Scientist: The target is a copper-binding protein from Pseudomonadota: MKTHFAIAAVATLALSGLAYAKGDLTLKPTELEELTVGLGDSGFGVSQQKYELETGKSYTLTIKSTGKKECAWQSPGLFQNIFLRKVEAGGMEIKAVHLTELEFEEEGEAEMFFVPIKPGNYAWYCKGMEERGMKGEFIVK

The starting nanobody, numbered sequentially along its chain, is: QVQLQESGGGLVQAGGSLRLSCAVSGIISNIKGVYWYRQAPGKQRELVAIIFKSGSAFYADSAKGRFTISRDNTKNTVYLQMDNLKPEDTAVYYCNAFYNHQNYWGQGTQVTVSS

Folding the sequences together gives this model.
């Protein structure tokens, strides 16, 4: 009488502790101090040079230009390392996959809504005006 | 939704002082920055001073050392203290704020500095 019953089905139920998602990280943004460019008699002044940010926190930044100098506002490192929720300008909500530039040819303003996703030090500048002092940085930790 | 009202303008002799007020309807603590501009007849509007939400300030070169901007969140008011006034300070003074996608302007207050 041959009895071949060796079925050891060890069902390892991975009781993963239920990992709760943090939800929508874009909610309740922290309002950063407004960045004004084009200040001073020369128009190369800026109101703020450094922002200290945290990954996973939601922020809004308003960038306002006096129009005294044209400002092609760029921050390629920041733009590549955030989730961009939207830009608000001129009564519009602009939803884009990626941002490369906010160009202020005259007096105007734009508000960015974003979440940093990678630590780093990311420069911002008015393109071509860096040596004039129209620049700064985001310090993301 | 946001309304701005300037007051405190008037006629003053050179070397005198005035304090302008910008009363803000609603909660001023939600406003990122309040700007003072001025416009003399036949000239373009020019920036005079900014006060940011943090309380830090910026001054145009023509105002630096003579003007002081401040805010009182309990009174929803921004002040521009103008000392050692000169005839070239004669202008209509406007306050401005950016909130909820829009710029808001007051109606202006006249400042006249006689020699």
């Amino acid at each position: 009488m041959k009895t071949h019953f060796a079925i050891a089905a060890v069902a390892t139920l991975a009781l993963s502790g239920l990992a709760y998602a943090k939800g929508d990280l874009t909610l309740k943004p922290t309002e950063l101090e407004e960045l004004t460019v084009g200040l001073g008699d020369s128009g190369f002044g800026v109101s703020q040079q450094k922002y200290e940010l945290e990954t996973g926190k939601s922020y809004t930044l308003t960038i306002k230009s006096t129009g005294k100098k044209e400002c092609a506002w760029q921050s390629p490192g920041l733009f590549q390392n955030i989730f961009l929720r939207k830009v608000e300008a001129g009564g519009m909500e602009i939803k884009a996959v990626h941002l490369t530039e906010l160009e202020f040819e005259e007096e105007g303003e734009a508000e960015m809504f974003f979440v940093p996703i990678k630590p780093g030090n990311y420069a911002w500048y008015c393109k071509g005006m860096e040596e004039r002092g129209m620049k700064g940085e985001f310090i993301v930790k | 939704q946001v309304q701005l009202q300037e007051s405190g303008g008037g006629l003053v002799q050179a070397g005198g002082s005035l304090r302008l007020s910008c009363a803000v309807s609603g909660i001023i603590s939600n406003i990122k920055g309040v700007y003072w501009y001025r416009q003399a007849p036949g000239k373009q509007r020019e920036l005079v001073a900014i006060i940011f939400k943090s309380g830090s300030a910026f001054y145009a070169d023509s105002a630096k050392g003579r003007f002081t901007i401040s805010r009182d969140n309990t009174k929803n008011t921004v002040y521009l203290q103008m000392d050692n006034l000169k005839p070239e300070d004669t202008a209509v003074y406007y306050c401005n704020a950016f909130y909820n996608h829009q710029n808001y302007w007051g109606q202006g207050t006249q400042v006249t500095v006689s020699s």

Colleague: Every structure and binding outcome here is computed rather than measured.

Scientist: The first round combines N30L in CDR1 with F52R and S54V in CDR2. What happens?

Colleague: Predicted affinity decreases sharply, and no reliable pose emerges. In the starting design, N30 grazes target E31, F52 rests against target E33, E34 and S47, and S54 hydrogen-bonds to E33. Arginine might seem suited to those glutamates, but the combination hides each edit's effect.

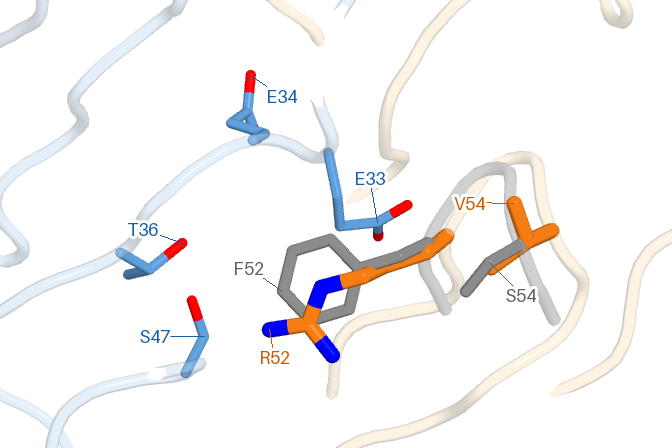
F52R and S54V near target E33, E34, T36 and S47, with old side chains gray, new ones orange and target residues blue. Each close-up shows one of several predicted models, with close polar atoms joined by dashes; only those that persist from model to model count as bonds in the text.

Scientist: What about K32G, S54T and F58Y together?

Colleague: This is expected to be a much weaker binder, with no dependable placement. Binder K32 in CDR1 forms a salt bridge with target E111, hydrogen-bonds to T62 and lies against E31, and glycine has no side chain to do that work. That is a plausible cost, though the changes at S54 and at F58, which sits against target L39, may also matter.

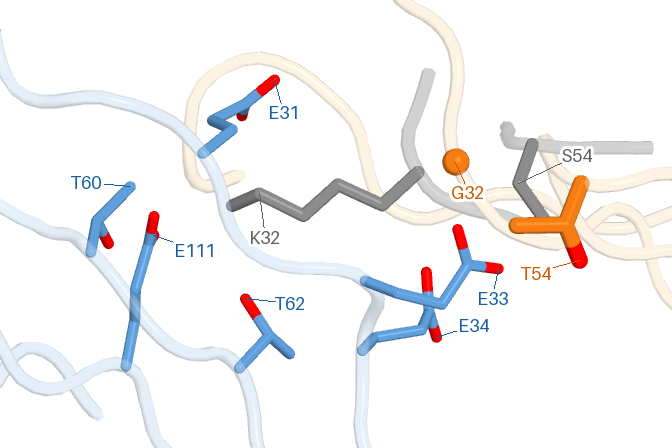
K32G and S54T with target E31, E33, T62 and E111.

Scientist: And S54I alone?

Colleague: It is predicted to destabilize the complex severely, leaving the pose uncertain. Isoleucine removes the hydroxyl that bonds to target E33 and puts a greasy group beside a charge. Valine and threonine also appear in poorly faring variants, so branching may be unwelcome too, although neither is tested alone.

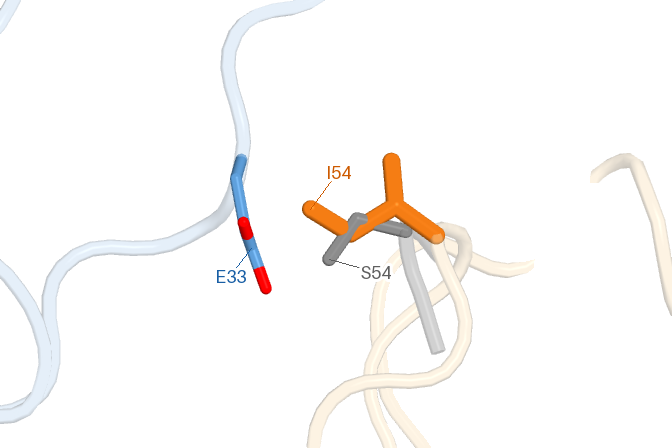
S54I beside target E33.

Scientist: How does F52N fare?

Colleague: The predicted effect is strongly negative, and the binder finds no convincing position. Asparagine can hydrogen-bond, but it is much smaller than the ring covering target E33, E34 and S47. I infer that this polar patch needs a broad, flat partner.

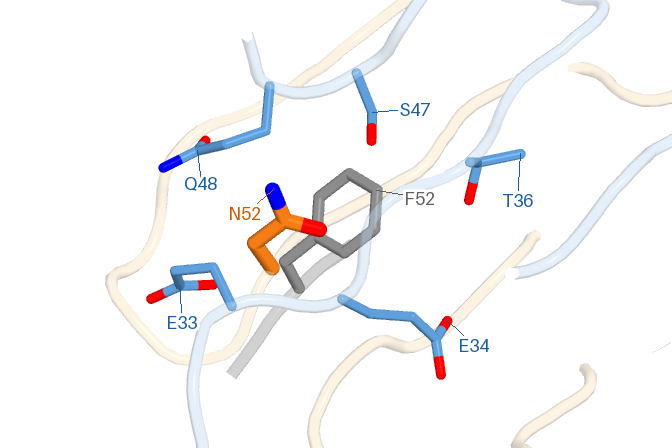
F52N with target E33, E34, T36 and S47.

Scientist: What does F58I do, further along CDR2?

Colleague: Predicted affinity decreases. Isoleucine still contacts target L39, as phenylalanine does, so the contacts alone don't explain the loss. Perhaps a ring covers the leucine better than a short, branched chain.

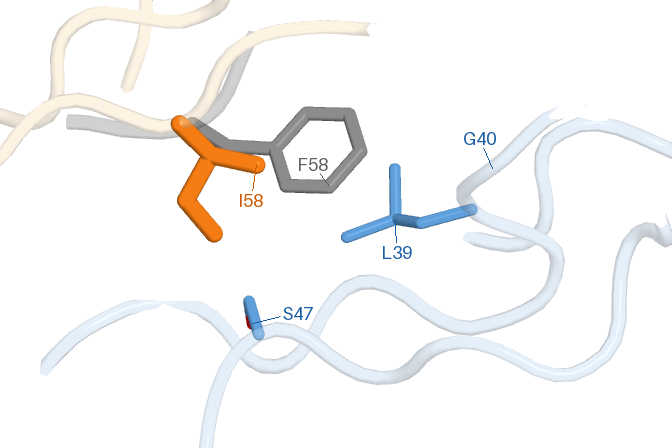
F58I near target L39, G40 and S47.

Scientist: Suppose K32Y, F52R and F58T come together.

Colleague: We expect a far weaker binder, without a trustworthy pose. The binder gives up the charge that pairs with target E111, the ring over E33 and E34, and the ring against L39. Any of those losses could contribute.

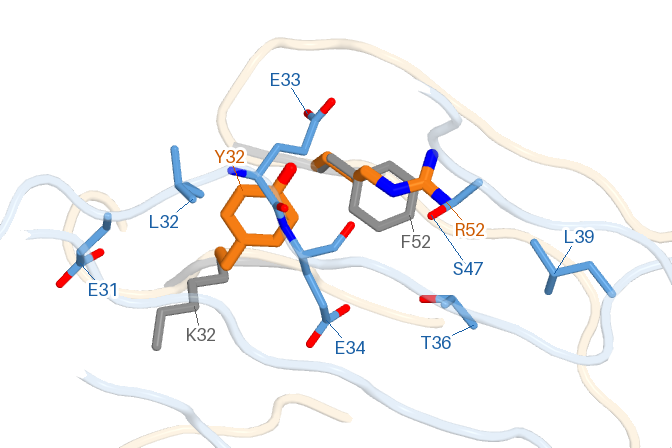
K32Y and F52R laid onto the earlier design's pose, with target E31, E33, E34 and S47.

Scientist: What about N96R, at the base of CDR3?

Colleague: Predicted affinity falls steeply, and no clear binding mode remains. Binder N96 only brushes target K64. Although much of the site is acidic, this neighbor is positive, so arginine may bring repulsion as well as crowding.

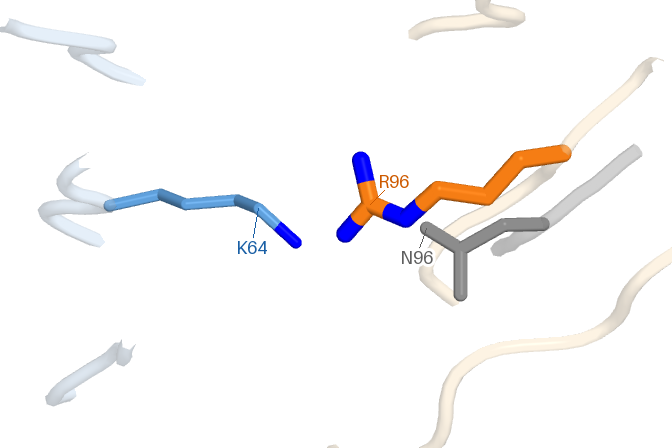
N96R beside target K64.

Scientist: How does F58S compare with the running best?

Colleague: It is predicted to destabilize the complex greatly, with no settled pose. Serine offers almost no nonpolar surface to target L39. It fares worse than isoleucine, which suggests that hydrophobic bulk matters here.

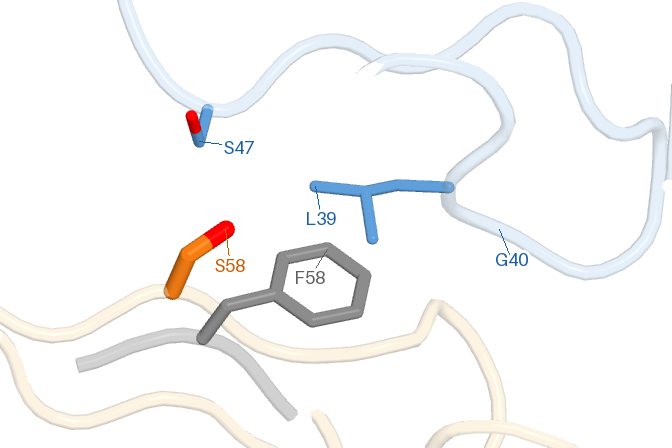
F58S with target L39, G40 and S47.

Scientist: And the CDR2 edits S54I, S56G and F58L together?

Colleague: The predicted effect is heavily negative, and the placement is unreliable. Binder S56 has only a glancing contact with target E33, while F58L trades the ring against L39 for an aliphatic chain. S54I is damaging enough alone that we learn little about its companions. The starting design remains the running best.

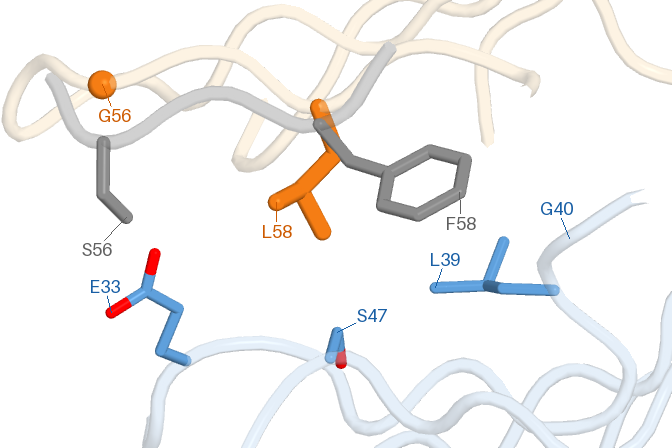
F58L and S56G near target E33, L39, G40 and S47.

Scientist: What happens with N103T in CDR3?

Colleague: Predicted affinity increases greatly, and this becomes the running best. Asparagine hydrogen-bonds to target K64 and E109. Threonine drops the K64 bond but keeps the one to E109 and also nestles against that residue.

Elsewhere, binder K32 gains contact with target E34 and a hydrogen bond to T60, and framework Y37 bonds to target E107, while binder H101 loses its bond to E88. A compact side chain with a hydroxyl seems to let the whole interface settle better.

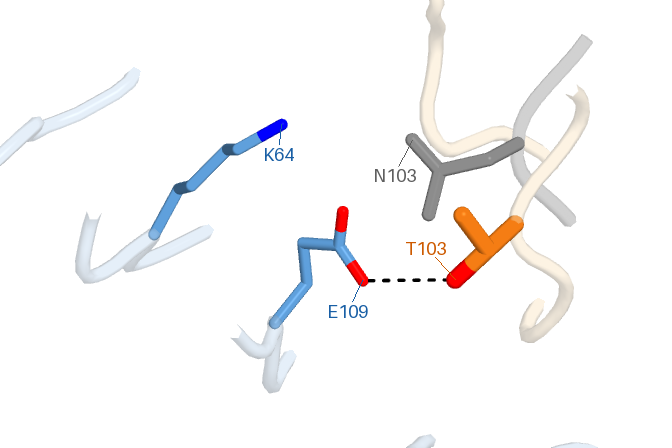
N103T with target K64 and E109.

Scientist: From that design, what do F52Y, S56E and T103V do?

Colleague: They are predicted to destabilize the complex substantially, so we keep the N103T design. Y52 preserves the ring's contacts and adds hydrogen bonds to target T36 and S47. However, E56 puts a negative charge near target E33, and V103, shaped like threonine but lacking its hydroxyl, loses steady contact with E109.

The bonds from binder K32 to target T60 and binder Y37 to target E107 also vanish, though K32 gains a salt bridge with E31. Repulsion and the missing hydroxyl are likely culprits, but neither is isolated.

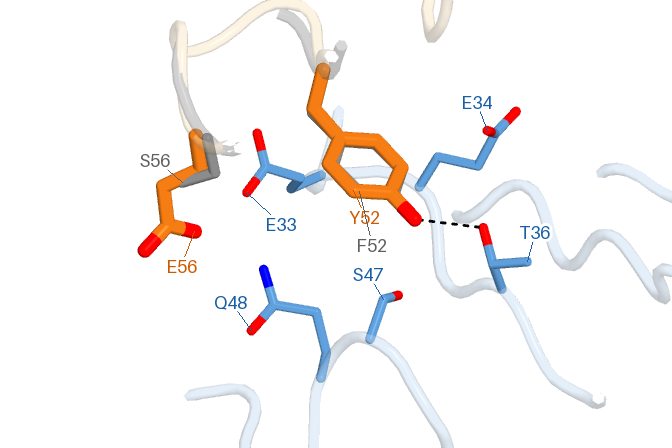
F52Y and S56E with target E33, E34, T36 and S47.

Scientist: What about H101A, in CDR3?

Colleague: It is expected to be a stronger binder, and it carries forward alongside N103T. Histidine lies against target E88 and G91, with a backbone-to-backbone hydrogen bond to G91. Alanine keeps all that and adds a backbone bond to G90, while binder Q102 comes to rest on G91. The smaller side chain probably lets the two backbones approach more closely.

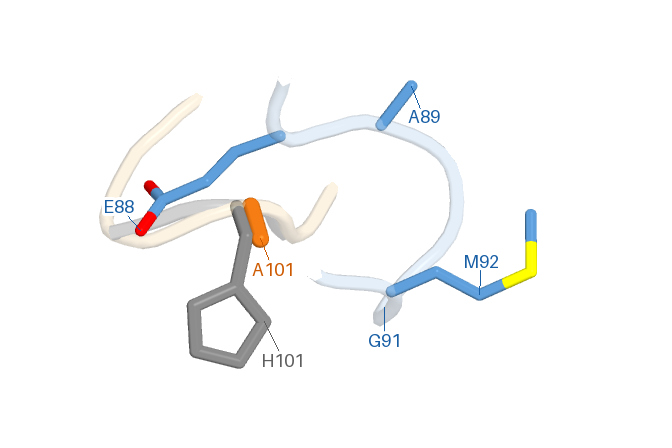
H101A near target E88, A89, G91 and M92.

Scientist: And F98L, in the same loop?

Colleague: Predicted affinity decreases markedly. Leucine still touches target T62 and E109 and also reaches E34. But binder A101 loses its packing and backbone bond with target G91, and binder K32 loses its bond to T62, despite new contacts that include a salt bridge to E31. The ring may hold CDR3 in the position its neighbors need.

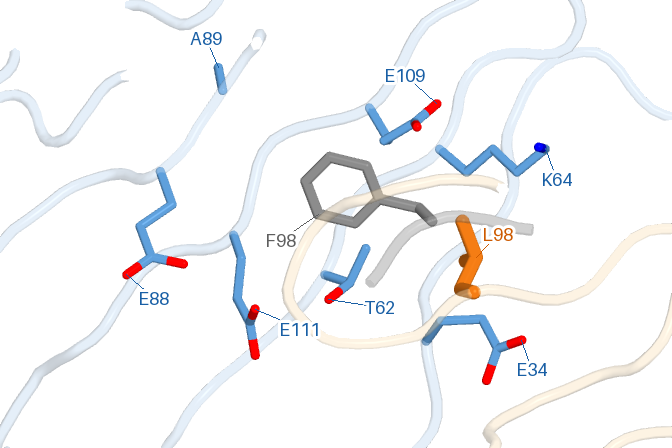
F98L with target E34, T62, E88 and E109.

Scientist: What if F58M, F98L and A101F are combined?

Colleague: That gives a far weaker predicted binder with no credible pose. The rings against target L39 and against T62 and E109 both go, while a bulky ring arrives where alanine meets target G90 and G91. Crowding is plausible, but F98L alone could account for much of the loss.

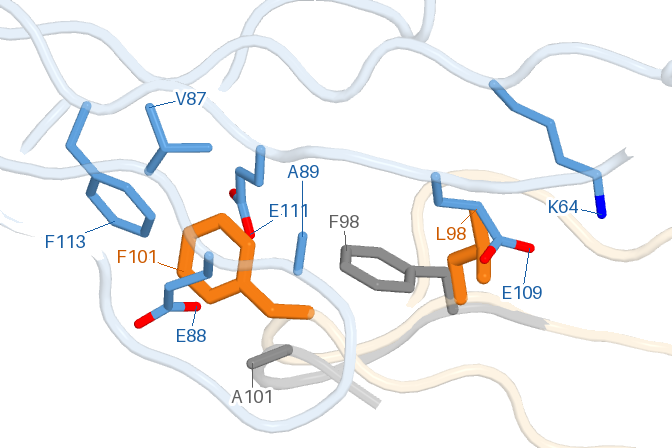
A101F and F98L laid onto the earlier design's pose, with target K64, E88, E109 and E111.

Scientist: How about F52Y, F98Y and A101S, each adding a hydroxyl?

Colleague: The predicted effect is negative, so the running best stands. Both tyrosines keep their packing, with Y52 bonding to target T36 and Y98 to the backbone of target E88. S101 also bonds to E88, but the backbone bond to G90 disappears, and binder residues 101 and 102 no longer pack against G91. The new bonds may not repay a looser fit at that loop, though no single edit can be blamed.

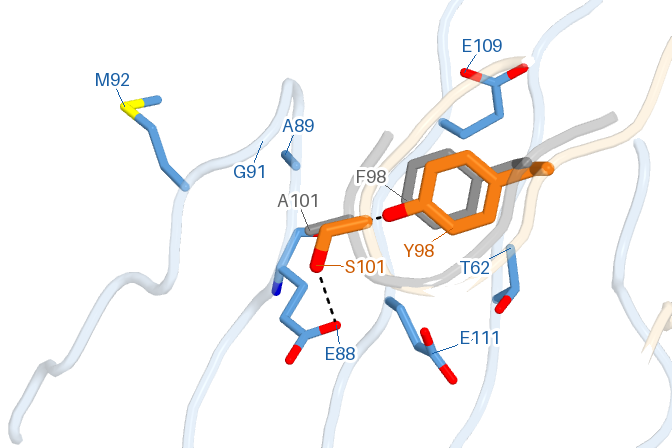
A101S and F98Y with target T62, E88, G91 and E109.

Scientist: What comes of Y35W, N96R and A101V?

Colleague: Predicted affinity drops a long way, and the pose is unresolved. Binder Y35 in CDR1 hydrogen-bonds to target E34 and T36 and leans on K64, and tryptophan lacks its hydroxyl. Valine adds bulk near target G90 and G91. N96R, already harmful alone, replaces an asparagine that now bonds to target K64, so the other edits are hard to judge.

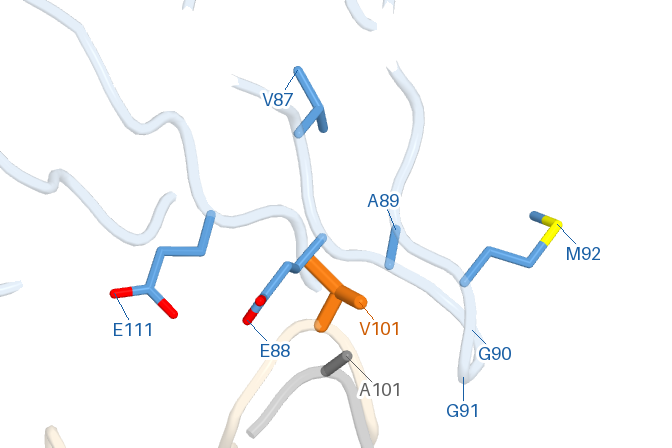
A101V laid onto the earlier design's pose, with target E88, A89, G90 and G91.

Scientist: And F52Y, F58Y and Q102R?

Colleague: Together they are predicted to stabilize the complex, and all are kept. Y52 still covers target E33, E34 and S47 and adds a hydrogen bond to T36. Y58 stays against target L39 and bonds to the backbone of G40. In CDR3, R102 rests on target G91 as glutamine does.

Keeping the rings while adding hydroxyls is a plausible explanation, but the credit belongs to the set. Each tyrosine also appears in earlier losing combinations, where companion edits may mask a benefit.

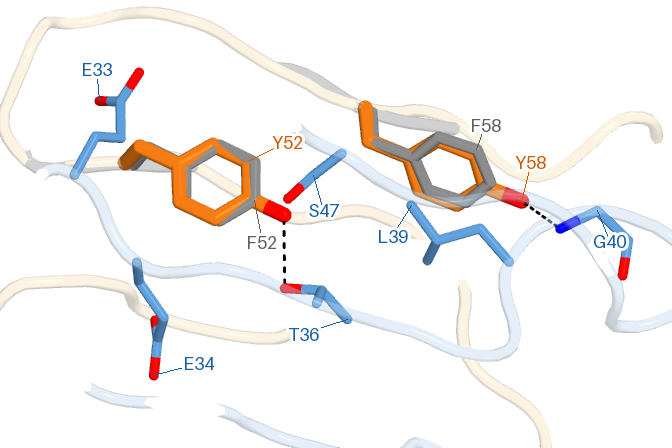
F52Y and F58Y with target E33, E34, T36, L39, G40 and S47.

Scientist: Which design is best overall?

Colleague: The one carrying F52Y, F58Y, H101A, Q102R and N103T. It has a confidently modelled interface and is expected to bind far more strongly than the start.

Its sequence is: QVQLQESGGGLVQAGGSLRLSCAVSGIISNIKGVYWYRQAPGKQRELVAIIYKSGSAYYADSAKGRFTISRDNTKNTVYLQMDNLKPEDTAVYYCNAFYNARTYWGQGTQVTVSS

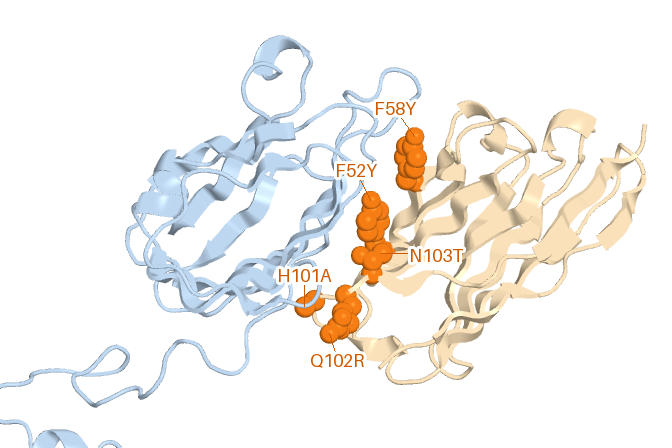
The whole final complex, with the target pale blue, the binder pale orange and side chains that differ from the start as orange spheres.

Scientist: So what does this target want from a binder?

Colleague: The predictions favor aromatic rings at binder positions 52, 58 and 98: tyrosine over target E33 and E34, tyrosine against L39, and phenylalanine on T62 and E109. They favor small hydroxyl-bearing residues at 54 and 103, serine for target E33 and threonine for E109, and alanine at 101 so the backbone can pair with target G90 and G91.

The best model also retains salt bridges from binder K32, K53 and R45 to target E111, E31 and E107 respectively, and hydrogen bonds from binder Y35, Y37 and N96, though their individual worth is not established.

The predictions argue against removing those rings, putting isoleucine at 54, or placing arginine at 96 beside target K64. More tentatively, they disfavor an acid at 56 near target E33, bulk at 101, and losing the hydroxyl at 103.